User: The target is RNA polymerase subunit sigma-24 from Micrococcales: MRRPHVETVLEDVAPALLGYFLRRTSDPDDAADLVGETLAEVWRVSRRMPGEREAARMWVFGVARNTLRHHMRGRVRRDALVSTLGYAIAQATGEVSDDDLDVRNAIAALPVDLAELIRLVHWDGFTLEQTAAHLGIPASTARSRHARAKELLRVALASVVES

The starting nanobody is: QVQLVESGGGLVQAGGSLRLSCAASGFTFSDYDMNWFRRAPGKEREFVAAIDADYGRTFYTDSVQGRFTISRDHAKNTVSLQMNSLRPEDTAVYYCAAIRFGPYGILEYWGQGTRVTVSA

The predicted pose of the binder on its target:
Amino acid sequence: MRRPHVETVLEDVAPALLGYFLRRTSDPDDAADLVGETLAEVWRVSRRMPGEREAARMWVFGVARNTLRHHMRGRVRRDALVSTLGYAIAQATGEVSDDDLDVRNAIAALPVDLAELIRLVHWDGFTLEQTAAHLGIPASTARSRHARAKELLRVALASVVES
Amino acid sequence: QVQLVESGGGLVQAGGSLRLSCAASGFTFSDYDMNWFRRAPGKEREFVAAIDADYGRTFYTDSVQGRFTISRDHAKNTVSLQMNSLRPEDTAVYYCAAIRFGPYGILEYWGQGTRVTVSA
């Protein structure tokens, strides 16, 4: 019974999917559009969805990652200035706290692949094994990159200027 | 209510040793990486040492590698920093910090600090 399983998985995943895109885009409207695009693609290829619930969830995030990559390739060329402005507007309206901003700034200062690993494990709820599979890297590489990312994050957090 | 209370600071001659301690309460100690940072007079705060929550792996900034040892005691909810072969440039206020690298965000708590002065 494929249709009820797909509906159940998507209902369970949709809130986490929105969070995933909000953390990786500067414009909340882009995040919402990416959720819609991901859900549409999941339905289109739904016969490939695993039957086990957690495997299905991870498979949906694989679709989300691909959707995001296609979106960002076009957007990066056109919208670099808009992305900077969008972040500044969100900050000015108080949508993030100072504590959240310090951590977010420290993560943004990391190498891109280490920052993404931190987001997957510490915001998106991925295990290190799930992260390794998601990124297409060996589990041992995911563990060493995670350790390196935490090291760099501690250094970045120490450097947050006292006022 | 979260509390981190540092102790063990003081005045010591160069080449001497001190043991800093940080007593933690108000959170699940085993979930947090425990860290030491320091701020020297007129300088920015810098990372010194950490011990991670999972496997007890330790990390040190280069200038203290081999001289300082971080350890934790889960029964007493404390983290310690054994500081050997102290140098005048180790003079600083030392801060304990607890950082939780959780599945739904990163949280951090800081102690008030303990002063270490290393005289020539």

Where do they meet?

Advisor: On a mostly helical surface. Target Lys150 and Arg154 form salt bridges with nanobody Asp33, in CDR1. The CDR3 loop lies against target Val103, His122, Trp123, Lys150 and Leu153, while the framework reaches target Arg154, Ala158 and Glu162. Numbering is sequential along each chain, without an antibody scheme. All structures and binding outcomes here are computed, not measured.

User: The starting nanobody is the template. Its Asp52, in CDR2, only grazes target Lys150 and Arg154. Where does D52E stand against it?

Advisor: Ahead in predicted binding, so it becomes the template. Glu52 forms salt bridges with both residues, probably because its extra methylene brings the carboxylate within reach.

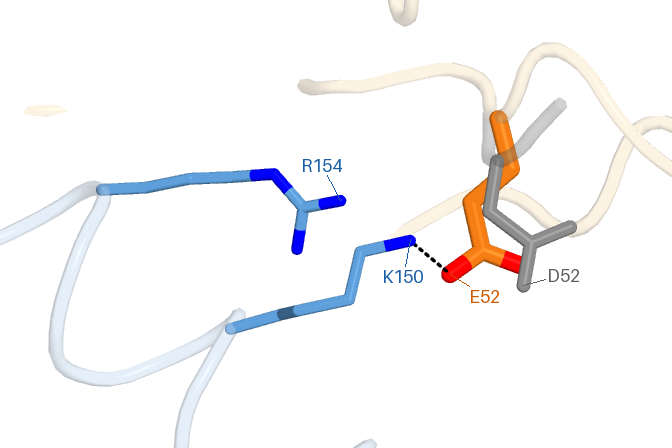
D52E beside target Lys150 and Arg154, with the old side chain gray, the new one orange and target residues blue. The close-ups each come from a single predicted structure, whose polar contacts are dashed; a bond that most other predictions lack is treated as absent in the text.

User: Nanobody Phe59 brushes target Arg154, and nanobody Ile106 rests against target Val103, His122 and Trp123. Does the F59A, I106E variant bind more tightly?

Advisor: No, it is predicted to bind far less tightly, with no reliable pose. Burying a charge among hydrophobic side chains is plausibly costly, though neither mutation is isolated.

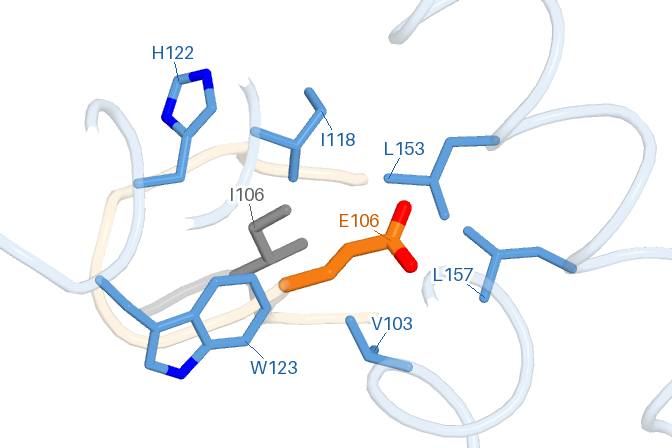
I106E overlaid on the template's pose, near target Val103, His122 and Trp123.

User: Nanobody Asp33 pairs with target Lys150 and Arg154. Does D33T weaken or strengthen binding?

Advisor: It greatly weakens predicted binding, leaving no dependable pose. Threonine is uncharged, so this basic patch probably needs the carboxylate.

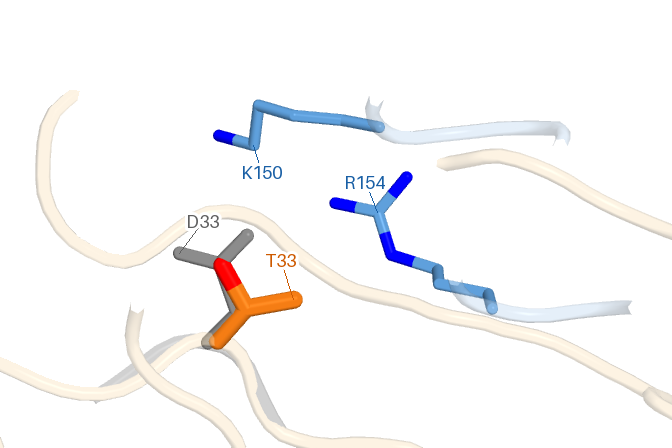
D33T overlaid on the template's pose, near target Lys150 and Arg154.

User: Nanobody Phe101 contacts target His122, Lys150 and Leu153, and nanobody Pro103 shares a backbone hydrogen bond with target Gly125. How would you categorise F101L with P103L?

Advisor: Strongly affinity-reducing, by prediction. The variant cannot be placed confidently. Losing the flat ring or proline's rigidity could be responsible.

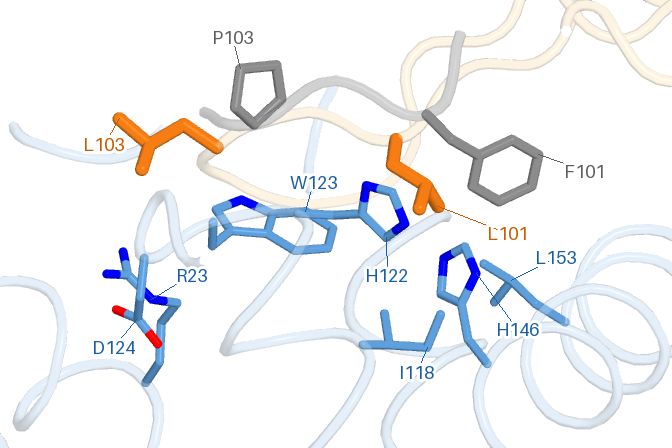
F101L and P103L overlaid on the template's pose, near target His122, Trp123 and Leu153.

User: What are E52D, F101N and Y104H likely to do? They replace the salt-bridging glutamate, that same ring, and a tyrosine lying against target Gly125.

Advisor: Likely diminish binding sharply; no convincing pose is predicted. Shortening the acid presumably undoes the first step's gain, and asparagine lacks the ring, but their shares are unknown.

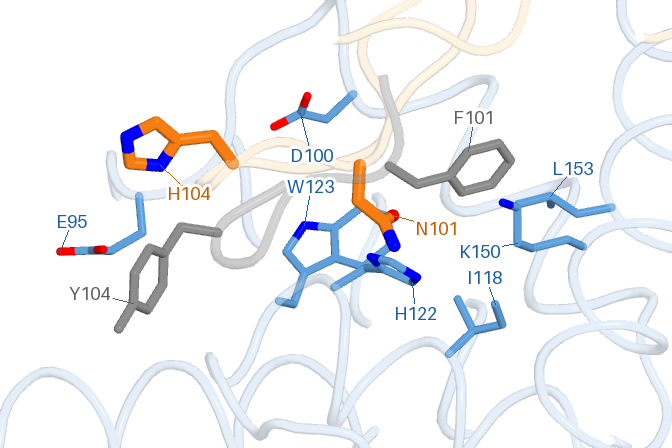
F101N and Y104H overlaid on the template's pose, near target His122, Trp123 and Lys150.

User: Would you keep D33K, P103A and G105P? The aspartate pairs with the basic patch, while the proline and glycine backbones bond to target Gly125 and His122, respectively.

Advisor: Drop them; predicted binding suffers badly and the pose is uncertain. Lysine could repel the patch, and proline at 105 has no backbone NH to donate.

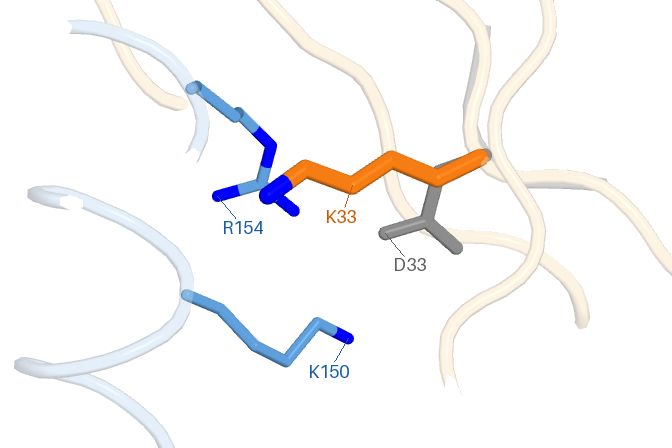
D33K overlaid on the template's pose, near target Lys150 and Arg154.

User: F101T alone removes the ring touching target His122, Lys150 and Leu153. Where does it stand?

Advisor: Far behind the template in predicted binding, without a trustworthy pose. A short, branched side chain probably cannot cover the same surface.

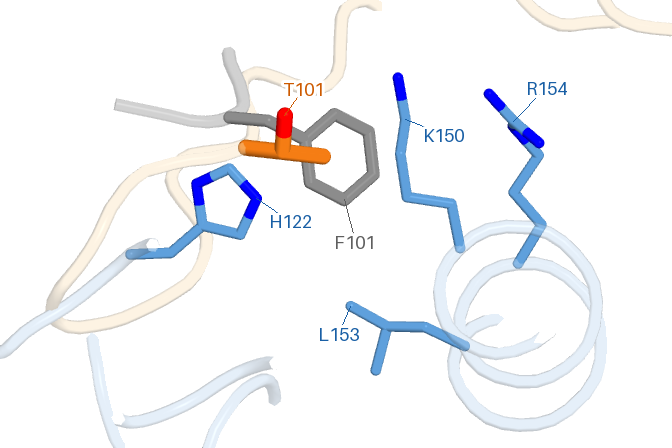
F101T overlaid on the template's pose, near target His122, Lys150 and Leu153.

User: Does F101Q, with a longer side chain replacing that ring, bind more tightly than the template?

Advisor: No, far less tightly in the prediction, again with no settled pose. Length seems a poor substitute for an aromatic face.

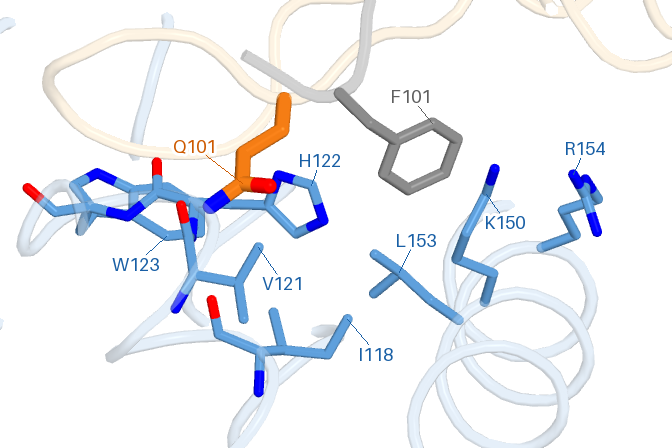
F101Q overlaid on the template's pose, near target His122, Lys150 and Leu153.

User: Nanobody Arg100 has no steady target contact, while its neighbours Pro103 and Tyr104 meet target Gly125. Do R100L, P103R and Y104H weaken or strengthen binding?

Advisor: They strengthen predicted binding, and all three enter the template. Nanobody His104 shares a backbone hydrogen bond with target His122, the new arginine skims target Val121, His122, Trp123 and Gly125, and the leucine finds no steady partner. These contacts don't clearly explain the gain.

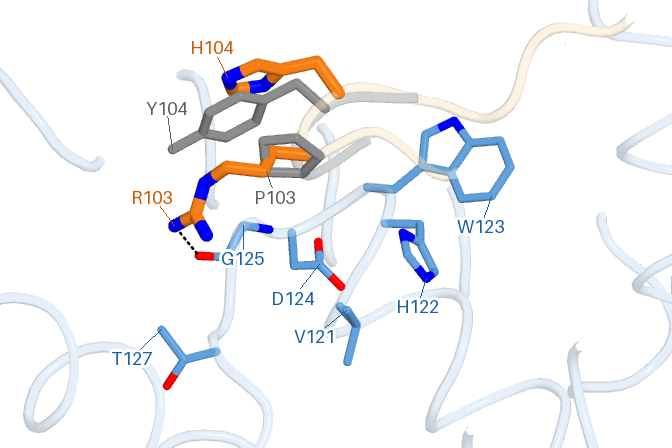
P103R and Y104H near target Val121, His122, Trp123 and Gly125.

User: In the nanobody, Gly105 bonds to target His122, Leu107 lacks a stable contact, and Glu108 sits near the like-charged target Asp102. Categorise G105L, L107Q and E108F together.

Advisor: Affinity-reducing, as predicted values go, so the template stays. Nanobody Phe108 meets target Val103 and Leu157, Leu105 keeps the backbone bond, and Gln107 remains unengaged. The loop gains hydrogen bonds to target Trp123 and Gly125, but nanobody Ile106 loses its packing against that tryptophan. Replacing glycine may reshape the loop.

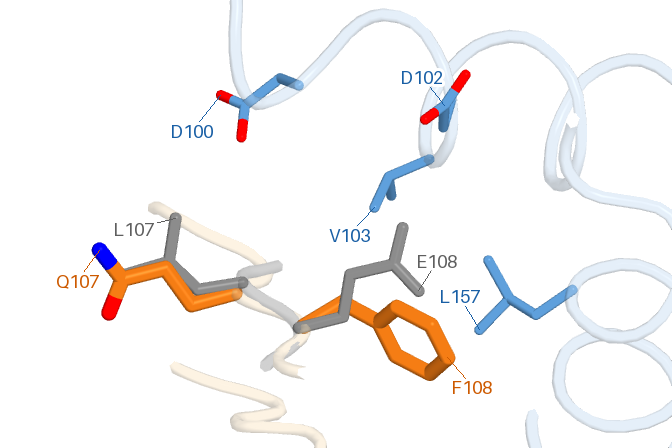
E108F and L107Q near target Asp100, Asp102, Val103 and Leu157.

User: What are L107K and E108L likely to do, replacing that same unengaged leucine and the glutamate near target Asp102?

Advisor: Likely enhance binding, according to the prediction, and both join the template. Nanobody Leu108 nestles against target Leu157 and Val160, while the lysine just reaches target Asp100. Trading repulsion for hydrophobic contact plausibly helps, though either mutation could contribute.

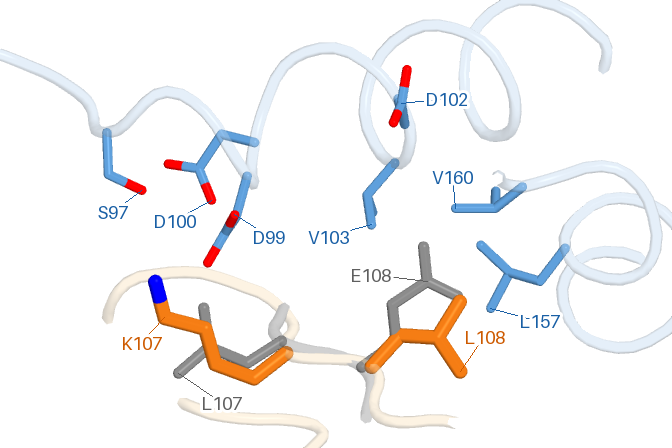
E108L and L107K near target Asp100, Asp102, Leu157 and Val160.

User: Nanobody Phe101 now lies against target His122 and Lys150, nanobody Arg103 bonds to target Gly125's backbone, and nanobody Ile106 retains its packing. Keep or drop F101Y, R103I and I106M?

Advisor: Either way; predicted binding hardly shifts, so the template stays. Tyrosine preserves the ring's contacts and adds a backbone bond to target His122, methionine meets target Val103, Trp123 and Leu153, and isoleucine makes only glancing contact. Nanobody Asp33 loses its bridge to target Arg154. Retaining aromatic and hydrophobic character probably explains the tolerance.

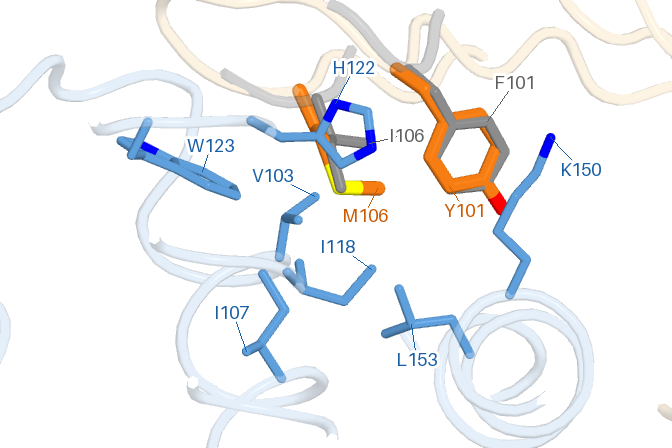
I106M and F101Y near target Val103, His122, Trp123 and Lys150.

User: Nanobody Gly102 bonds through its backbone to target His122, which nanobody Ile106 also touches. Does the G102I, I106L variant bind more tightly?

Advisor: No, predicted binding is far weaker. The new isoleucine loses that bond and only grazes target His122. Leucine keeps just target Val103 and Trp123, although nanobody Phe101 gains target Leu153. The loop may need glycine's flexibility, but the mutations aren't separated.

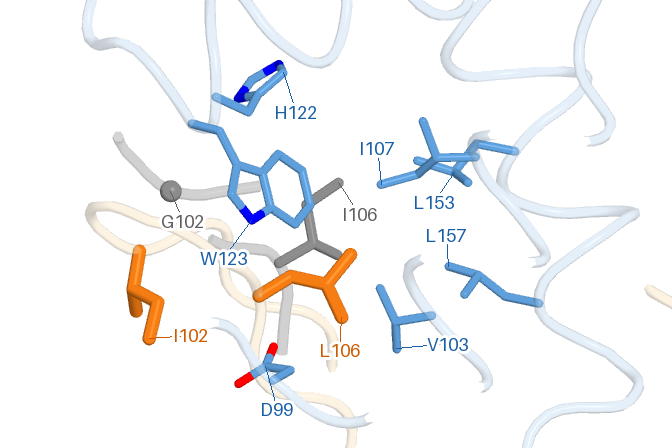
I106L and G102I near target Val103, His122 and Trp123.

User: Where do F59Y, I106V and Y109N stand together? The old phenylalanine leans on target Arg154, the isoleucine on target Val103, His122 and Trp123, and the tyrosine has no steady partner.

Advisor: About level in predicted binding, leaving the template unchanged. Valine keeps isoleucine's contacts, probably through their shared branched shape. Nanobody Tyr59 only brushes target Arg154, and the asparagine stays unengaged.

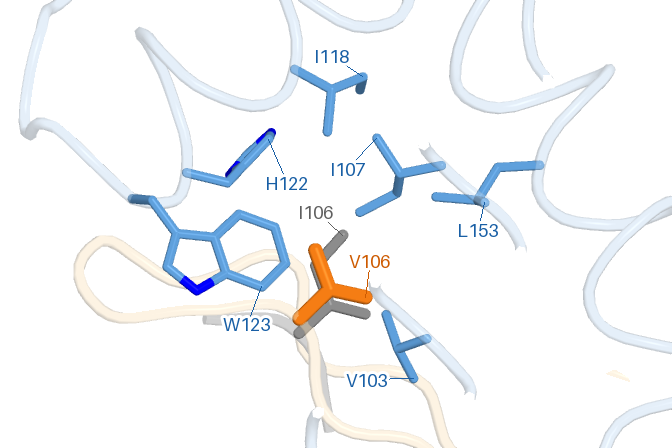
I106V near target Val103, His122 and Trp123.

User: Nanobody His104 lightly touches target His122. Does H104Y weaken or strengthen binding?

Advisor: Neither; predicted binding is about steady, and histidine stays. Tyrosine rests against target Gly125 instead, suggesting either ring fits here.

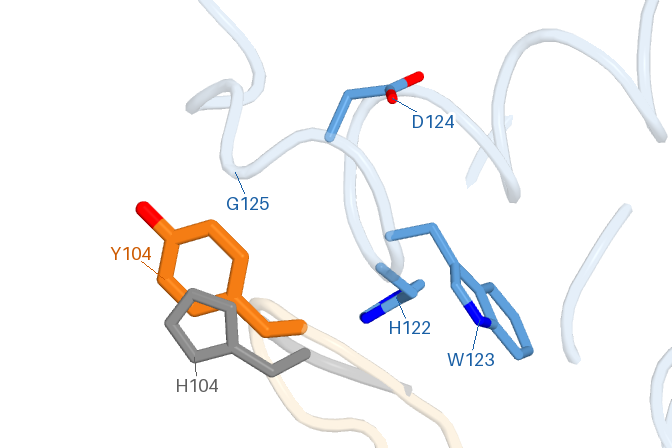
H104Y near target His122 and Gly125.

User: Nanobody Ala50 sits against target Arg154, while nanobody Arg103 and Gly105 bond to the backbones of target Gly125 and His122. Categorise A50Y, R103L and G105M.

Advisor: Strongly affinity-reducing in the prediction, so they are dropped. Tyrosine still meets target Arg154 and methionine keeps its backbone bond, but leucine only skims the target. Although nanobody Phe101 gains target Leu153, nanobody Glu52 loses both salt bridges and nanobody Asp33 loses target Lys150. The bulky tyrosine may crowd those acids away, though it isn't tested alone.

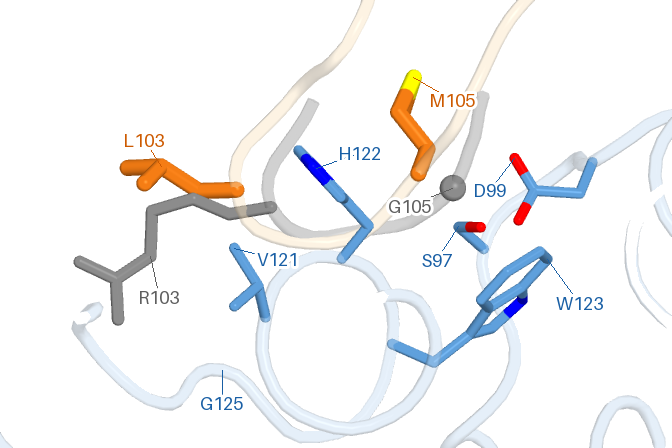
R103L and G105M near target Val121, His122 and Gly125.

User: Which design ranks best overall?

Advisor: The template carrying D52E, R100L, P103R, Y104H, L107K and E108L. It is predicted to bind far better than the start, with moderate confidence in its interface.

Its sequence is: QVQLVESGGGLVQAGGSLRLSCAASGFTFSDYDMNWFRRAPGKEREFVAAIEADYGRTFYTDSVQGRFTISRDHAKNTVSLQMNSLRPEDTAVYYCAAILFGRHGIKLYWGQGTRVTVSA

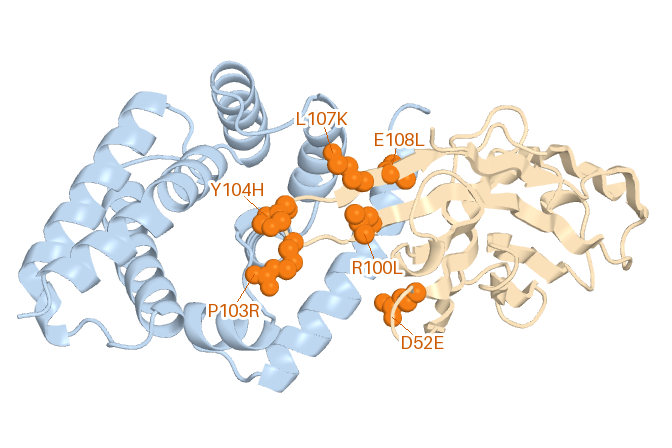
The final complex, with the target pale blue, the nanobody pale orange and side chains differing from the start as orange spheres.

User: What does this target want from a binder?

Advisor: The predictions favor two acids facing target Lys150 and Arg154: aspartate at nanobody position 33 and the longer glutamate at 52. In CDR3, they favor an aromatic ring at 101 against target His122 and Lys150, and a hydrophobic side chain at 106 against target Val103 and Trp123. Isoleucine serves there, with valine and methionine tolerated in combinations. Leucine at 108, against target Leu157 and Val160, is favored together with lysine at 107.

They disfavor removing nanobody Asp33's charge or Phe101's ring. On weaker evidence from combined mutations, they also argue against charge at nanobody position 106, bulk at 50, and replacing the glycines at 102 and 105, whose backbones bond to target His122.